A binder for this site has to cover a few exposed nonpolar side chains while satisfying the amides and charges scattered among them. The site belongs to a DUF302 domain-containing protein from Pseudomonadota and is formed mostly by helices. The structures and outcomes described here were all predicted by a model, and none was tested experimentally.

The target sequence: MVNGVAKHRSHHPAKETADRLAASVSQHGQTLLARIDHSAAAKKAGLELRPTEVLFFGNPNVGTLLMQQSQEIGLELPLRVLVWEDEQGVAWVAHLDLDWLVSQYGIASAVQPTLDKMSAMLKAVLEEATGEQCL

The starting design, an 84-residue minibinder: SPDEEEKARIAREIAEAAARSLEEIGKYGPGAEKYKKEVVKQAERFLREVPSMPLDEAERSAKDMRAFFQLNIDDAERDARRAQ

The two are predicted to dock like this:
């Protein structure tokens, strides 16, 4: 799955980007299901890792529709966004393109209006989190 | 045929669900008009396409339509709460 990854620069530090993302997903009707801090986990293991977090969020009404057509897409759900700081101190977000993800499982075009709403939601959430206007 | 009768029933149920969804969205005022337009657009598309669908596709698409309607109701409510 090298293709299908979308990556965007954030105008905020990585921790702030993750905090803004967590708040934004809740404001857009998503449930924040997990927030995994890889840097904190590394520190507990005695290792160093620049700020790196992944946030898992979803809407079961959408996820269930997808899994009813292919239970195997459940391997890739709920949606998630990776937030990290690179070696230059620049913050990034990355996620799978939703249309690409669904296409890997042969799920029918009937879900496209719902997918379009979810893609628009994801775009809005990422813009709010990163401060970027043209994602 | 029994399949055509069932698809007709599904179509009527979706039309009714769309109408109820529009009424519910309407509670949130003119700022929610865009969500009503999305419900109408997709309901009309579904109703045009259902006669040419196999029954199992019509059944799946109807579930998708109900979920889509609910998402628009939820968006309308959320926008109204955020405007307060």
């Amino acid at each position: 799955m090298v293709n299908g990854v979308a990556k965007h620069r954030s105008h905020h530090p990585a921790k702030e980007t993750a905090d803004r993302l967590a708040a934004s997903v809740s404001q857009h009707g998503q449930t924040l299901l997990a927030r995994i801090d890889h840097s904190a986990a590394a520190k507990k293991a005695g290792l160093e890792l620049r700020p790196t977090e992944v946030l898992f969020f979803g809407n079961p009404n959408v996820g269930t529709l997808l899994m009813q057509q292919s239970q195997e897409i459940g391997l890739e759900l709920p949606l998630r966004v990776l937030v990290w700081e690179d070696e230059q101190g620049v913050a990034w977000v990355a996620h799978l393109d939703l249309d690409w993800l669904v296409s890997q499982y042969g799920i029918a075009s009937a879900v496209q209006p719902t997918l379009d709403k979810m893609s628009a939601m994801l775009k809005a959430v990422l813009e709010e989190a990163t401060g970027e206007q043209c994602l | 045929s029994p399949d055509e009768e069932e698809k007709a029933r599904i179509a009527r149920e979706i039309a009714e669900a769309a109408a109820r969804s529009l009424e519910e969205i309407g509670k949130y005022g003119p700022g929610a008009e865009k969500y009503k337009k999305e419900v109408v657009k997709q309901a009309e598309r579904f109703l045009r396409e259902v006669p040419s669908m196999p029954l199992d596709e019509a059944e799946r698409s109807a579930k998708d339509m109900r979920a889509f309607f609910q998402l628009n109701i939820d968006d309308a409510e959320r926008d109204a709460r955020r405007a307060q």

The binder made most of its contacts through its third helix, with Gln42 contributing from the second. Each trial was compared with the parent sequence, meaning the best design up to that point.

Trial 1 combined Phe68Val and Leu71Met. The binder's Phe68 had rested on the target's Pro113 and Lys117, and its Leu71 on Val62 and Lys117. The variant ranked lower, and the model could not place it reliably. Valine may have covered too little surface, though the methionine could equally have been responsible.

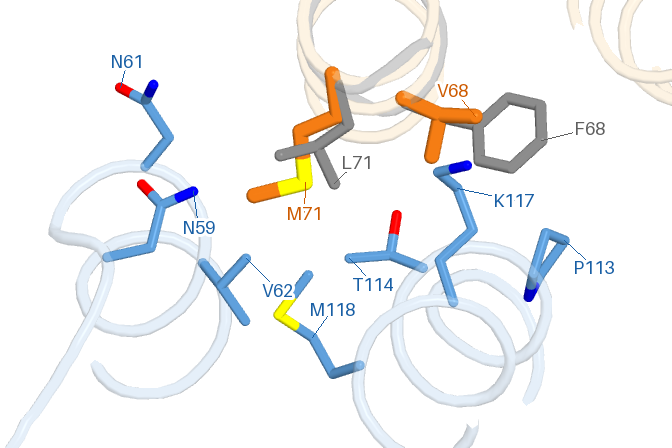
Phe68Val and Leu71Met, laid onto the parent's pose near the target's Val62, Pro113 and Lys117, with old side chains gray, new ones orange and target residues blue. Dashes in these pictures mark polar contacts in a single prediction; the text follows the consensus of the predictions, so the two can differ.

Trial 2 made the mutation Asn72Tyr, at a binder residue that lay against the target's Lys117 and hydrogen-bonded to it. Predicted affinity fell. No dependable pose emerged, but a long, rigid tyrosine probably could not meet the lysine where the short amide had.

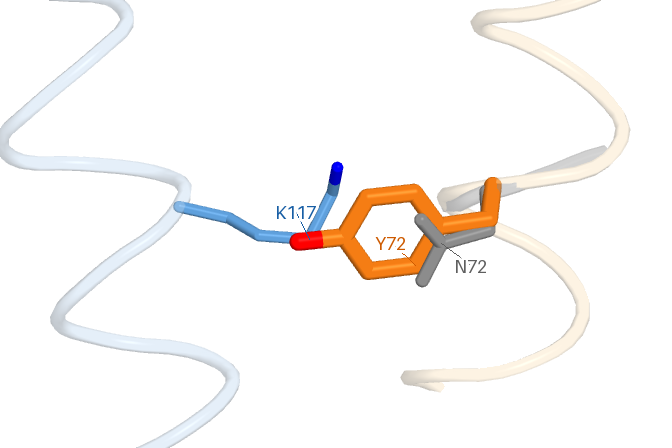
Asn72Tyr, laid onto the parent's pose beside the target's Lys117.

Trial 3 paired Gln42Tyr with Arg60Lys. Gln42 had touched the target's Pro113, and Arg60 its Gln69. This design ranked higher and became the parent sequence. Tyr42 lay against Pro113 and Asp116 and hydrogen-bonded to the aspartate, while Lys60 only grazed Gln69 and Ala110. The binder's Asp64 also gained a hydrogen bond to Thr114 and contact with the target's Leu65, and the binder's Met65 reached Pro113. Tyrosine plausibly suits a proline next to a carboxylate, offering a ring to one and a hydroxyl to the other, although the two mutations were not separated.

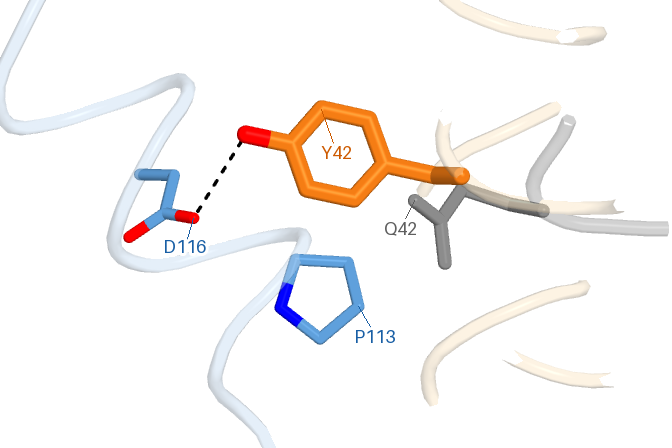
Gln42Tyr with the target's Pro113 and Asp116.

In trial 4, Phe68Tyr was joined by Arg78Met. Phe68 had covered the target's Pro113 and Lys117, and Arg78 its His28 and Gly29. The calculation strongly disfavored the pair and left the pose uncertain. Either a hydroxyl in a nonpolar contact or the loss of arginine's charged tip could have been costly.

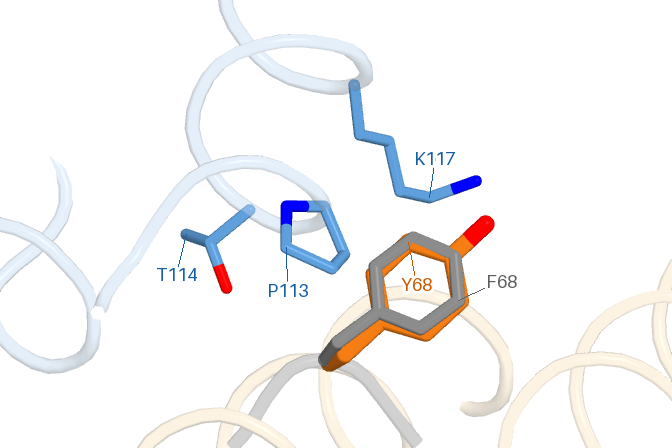
Phe68Tyr with the target's Pro113, Thr114 and Lys117.

Trial 5 introduced Arg45Phe and Asp64Met. Arg45, on the binder's second helix, had no consistent partner, whereas Asp64 touched the target's Leu65 and Val111 and hydrogen-bonded to Thr114. By the model, this variant was much less likely to bind, and its placement was unreliable. Methionine is a poor partner for a threonine hydroxyl, which may account for part of the loss.

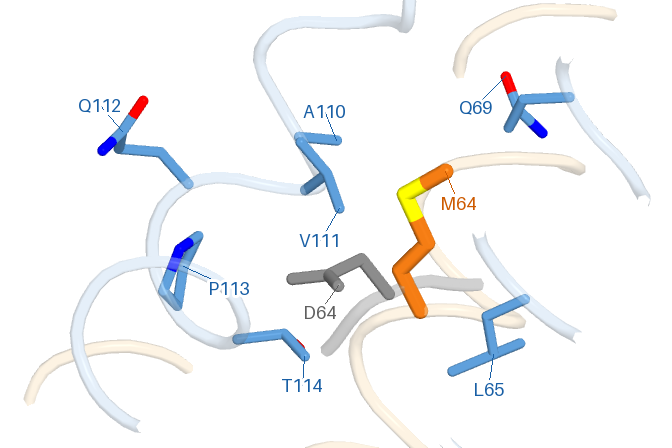
Asp64Met with the target's Leu65, Val111 and Thr114.

Trial 6 tested Arg78His alone, at the binder position that met the target's His28 and Gly29. Predicted affinity fell sharply, and no clear pose remained. Histidine is shorter than arginine and mostly neutral, so reach or charge may matter at this helix end, where backbone carbonyls tend to attract positive groups.

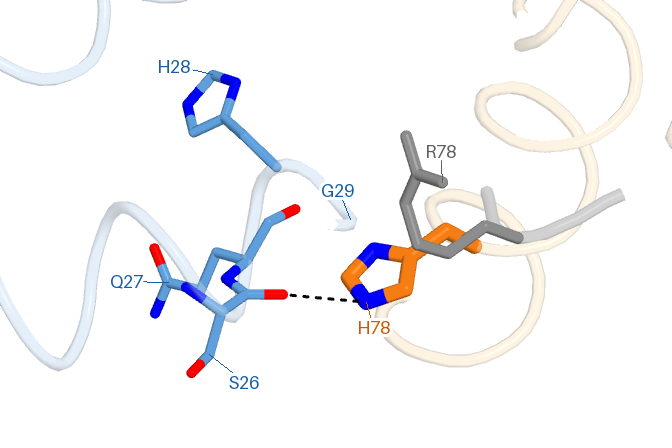
Arg78His with the target's Gln27, His28 and Gly29.

Trial 7 brought together Glu57Lys and Asp64Asn. Glu57 had only brushed the target's Ser109 and Ala110, while Asp64 held the hydrogen bond to Thr114 beside Leu65 and Val111. The design ranked far lower, without a trustworthy pose. Together the mutations made this stretch of helix considerably more positive, but their separate effects could not be read.

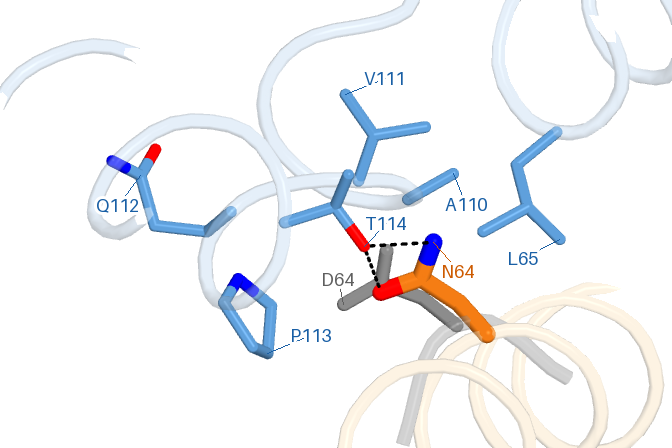
Asp64Asn with the target's Leu65, Val111 and Thr114.

Trial 8, Tyr42Phe, removed only the hydroxyl from the ring that lay on the target's Pro113 and bonded to Asp116. This was predicted to be very harmful, and the model no longer settled on a pose. The hydrogen bond therefore seemed important, since a bare ring would crowd the carboxylate and offer it no donor.

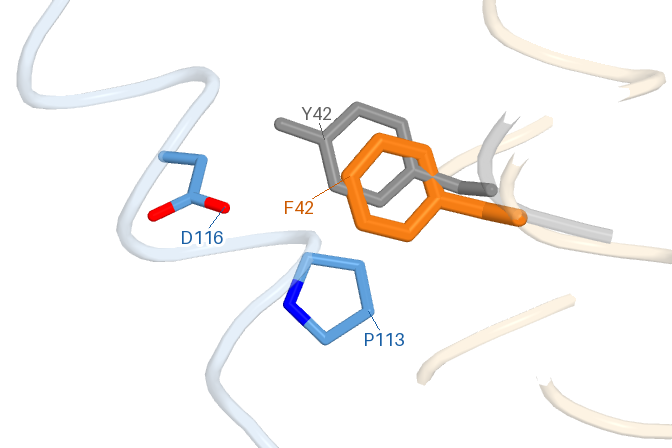
Tyr42Phe with the target's Pro113 and Asp116.

Trial 9 made Phe68Trp and Leu71Trp, replacing the binder residues that flanked the target's Lys117 and touched Pro113 and Val62, respectively. The variant was strongly disfavored by the calculation and could not be positioned with confidence. Two indoles may have been too bulky. Alongside trials 1 and 4, this suggested a need for closely matched shapes, although neither position was changed alone.

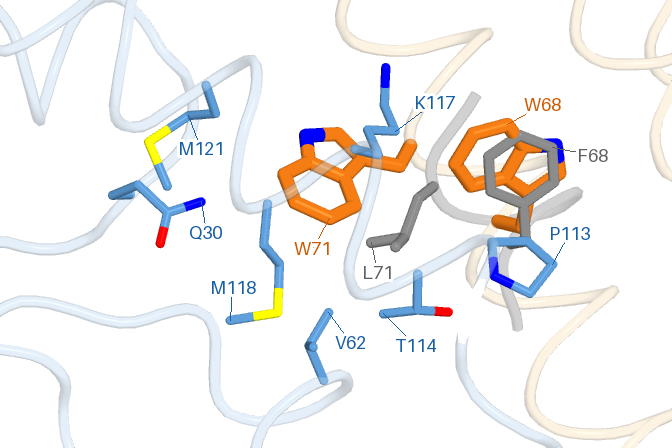
Phe68Trp and Leu71Trp with the target's Val62, Pro113, Lys117 and Met118.

Trial 10 applied Arg78Gln to the side chain resting on the target's His28 and Gly29. It ranked lower than the parent sequence. Gln78 touched His28 and hydrogen-bonded to the backbone of Gln27 and Gly29, but the binder's Arg82 lost its bond to Gln27. New hydrogen bonds were evidently not enough. Like methionine and histidine, glutamine lacks arginine's length and dependable positive charge.

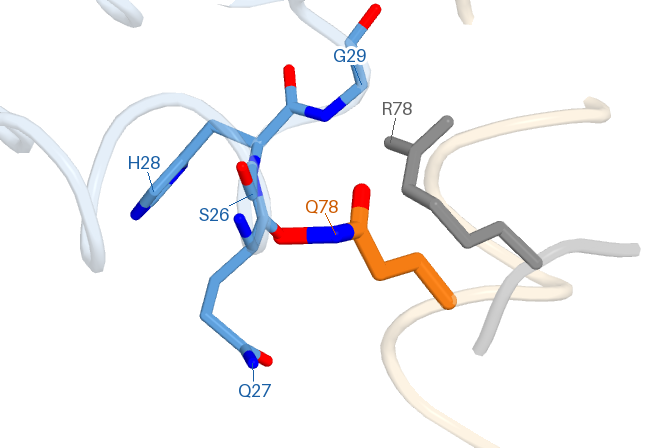
Arg78Gln with the target's Gln27, His28 and Gly29.

Trial 11 combined Glu57Thr and Ser61Asp. Both original residues had made only marginal contact, Glu57 with the target's Ser109 and Ala110, and Ser61 with Ala110. Predicted affinity dropped steeply, and the pose became uncertain. Such light contacts did not explain the result, though threonine and aspartate are both weak helix formers.

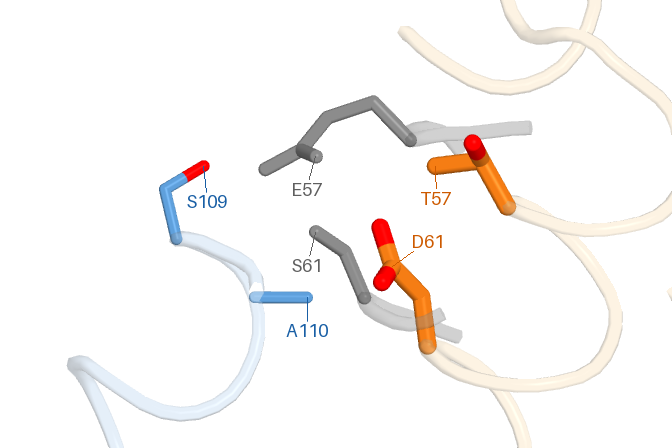
Glu57Thr and Ser61Asp with the target's Ser109 and Ala110.

Trial 12, Ala67Gly, deleted a methyl group that had skimmed the target's Leu65. The design ranked far higher and was adopted as the parent sequence. Gly67 also scarcely met that leucine, but the surrounding contacts shifted. The binder's Lys60 formed a backbone hydrogen bond with Gln69, Lys63 met Gln68, and Leu71 reached Asn61. Meanwhile Asp64 left the target's Leu65, Asn72 stopped packing against Lys117, and Arg82 lost its bond to Gln27. Glycine usually destabilizes a helix, but here it may have let the binder settle into a better fit.

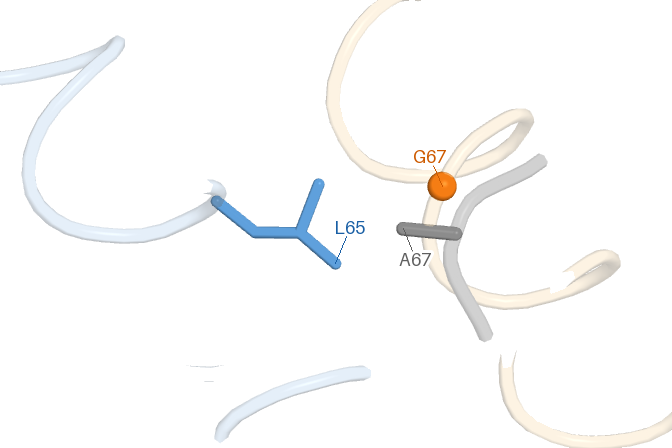
Ala67Gly with the target's Leu65.

Trial 13 paired Asp64Asn with Met65Leu. The binder's Asp64 had touched the target's Ala110 and Val111 and bonded to Thr114, while Met65 lay on Pro113. The pair was predicted to be helpful, and both mutations entered the parent sequence. The new residues kept the same contacts, leaving no obvious explanation. A neutral amide may be easier to bury than a carboxylate, and leucine is less flexible than methionine. Asp64Asn had also appeared in trial 7, so the accompanying mutation or the intervening Gly67 presumably made the difference.

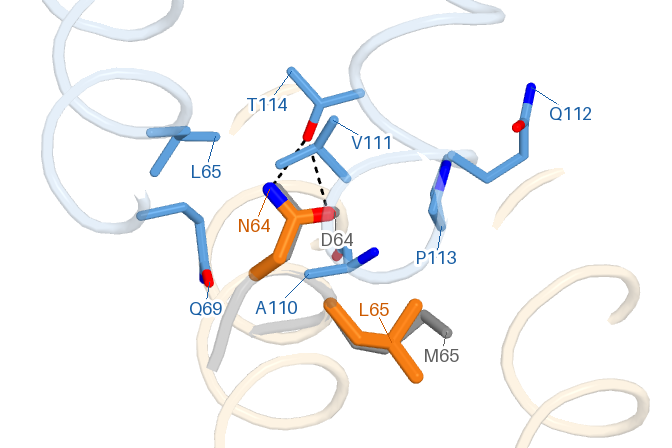
Asp64Asn and Met65Leu with the target's Ala110, Val111, Pro113 and Thr114.

Trial 14 made Asn64His, replacing the amide that bonded to the target's Thr114 beside Ala110 and Val111. The model judged this variant less likely to bind. His64 kept those interactions and added packing against the target's Leu65 and Thr114. The binder's Arg45 also formed a salt bridge with Asp116, and Phe68 reached Thr114. However, Lys63 lost Gln68, the binder's Leu65 lost Pro113, and Asn72 lost its bond to Lys117. The larger ring probably improved its own contacts at the expense of its neighbors'.

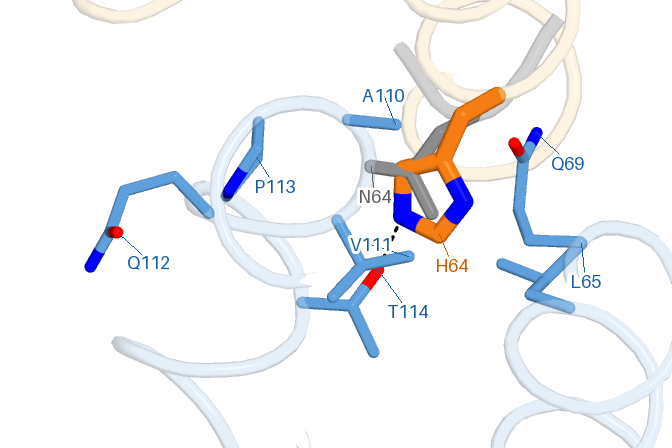
Asn64His with the target's Leu65, Ala110, Val111 and Thr114.

Trial 15 restored two starting residues through Tyr42Gln and Gly67Ala. Tyr42 had engaged the target's Pro113 and Asp116, and Gly67 had barely reached its Leu65. The design ranked much lower and had no convincing pose. This agreed with trials 8 and 12, though the loss could not be divided between the two positions.

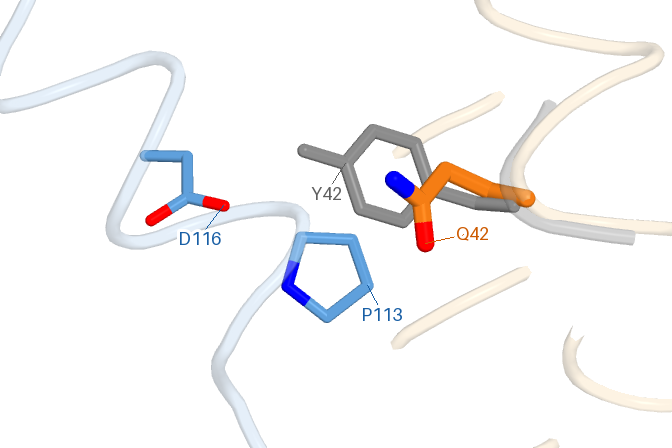
Tyr42Gln with the target's Pro113 and Asp116.

Trial 16 combined Lys60Arg and Asn64Val. Lys60 had made a backbone hydrogen bond with the target's Gln69, and Asn64 had bonded to Thr114 while touching Ala110 and Val111. Predicted affinity fell substantially. Arg60 only grazed Gln69, and Val64 lay against Gln69, Ala110 and Val111 with no bond to Thr114. Although Arg78 gained contact with His28, Tyr42 lost Asp116 and Lys63 lost Gln68. The missing polar links were a likely cause, but neither mutation could be blamed alone.

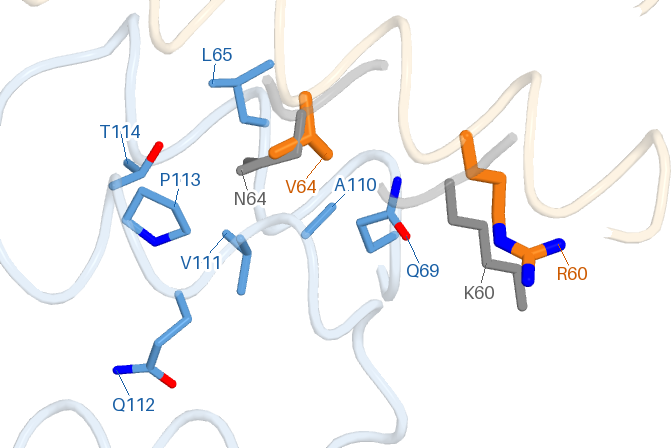
Lys60Arg and Asn64Val with the target's Gln69, Ala110, Val111 and Thr114.

The best design came from trial 13 and carried Gln42Tyr, Arg60Lys, Asp64Asn, Met65Leu and Ala67Gly. It ranked far above the starting design, with a confidently predicted interface.

Its sequence: SPDEEEKARIAREIAEAAARSLEEIGKYGPGAEKYKKEVVKYAERFLREVPSMPLDEAEKSAKNLRGFFQLNIDDAERDARRAQ

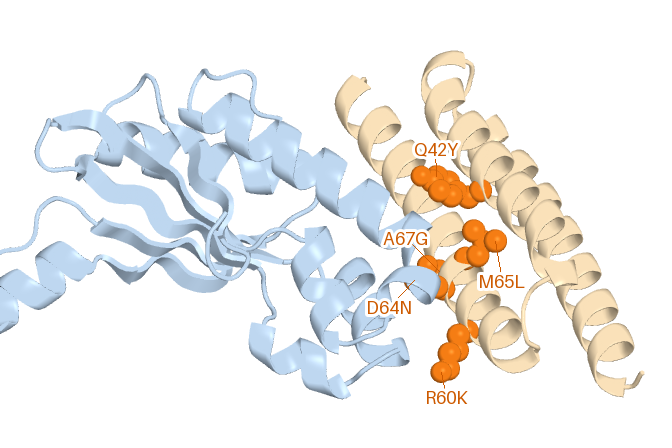
The final complex, with the target pale blue, the binder pale orange and the side chains that differ from the start as orange spheres.

The predictions favor a binder that surrounds the target's Pro113 and Lys117 with well-fitted nonpolar groups and pairs the nearby polar residues. On the binder, Leu65 and Phe68 covered the proline, while Phe68 and Leu71 flanked the lysine, with Leu71 also reaching the target's Asn61, Val62 and Leu65. Asn72 and Asp75 met the lysine's charged end through a hydrogen bond and a salt bridge. At the margins, Lys60 and Lys63 engaged Gln69 and Gln68, and Arg82 bonded to the backbone of Ser26 and Gln27.

The clearest predicted preferences were for tyrosine at binder position 42, with its hydroxyl on the target's Asp116, glycine at 67, and arginine at 78 beside the target's Gly29. Position 64 appeared to need a small polar side chain that could bond to Thr114. The calculations argue against stripping these polar groups, putting rings at 64 or 72, or making large changes in size at 68 and 71, although that last warning rests on paired mutations.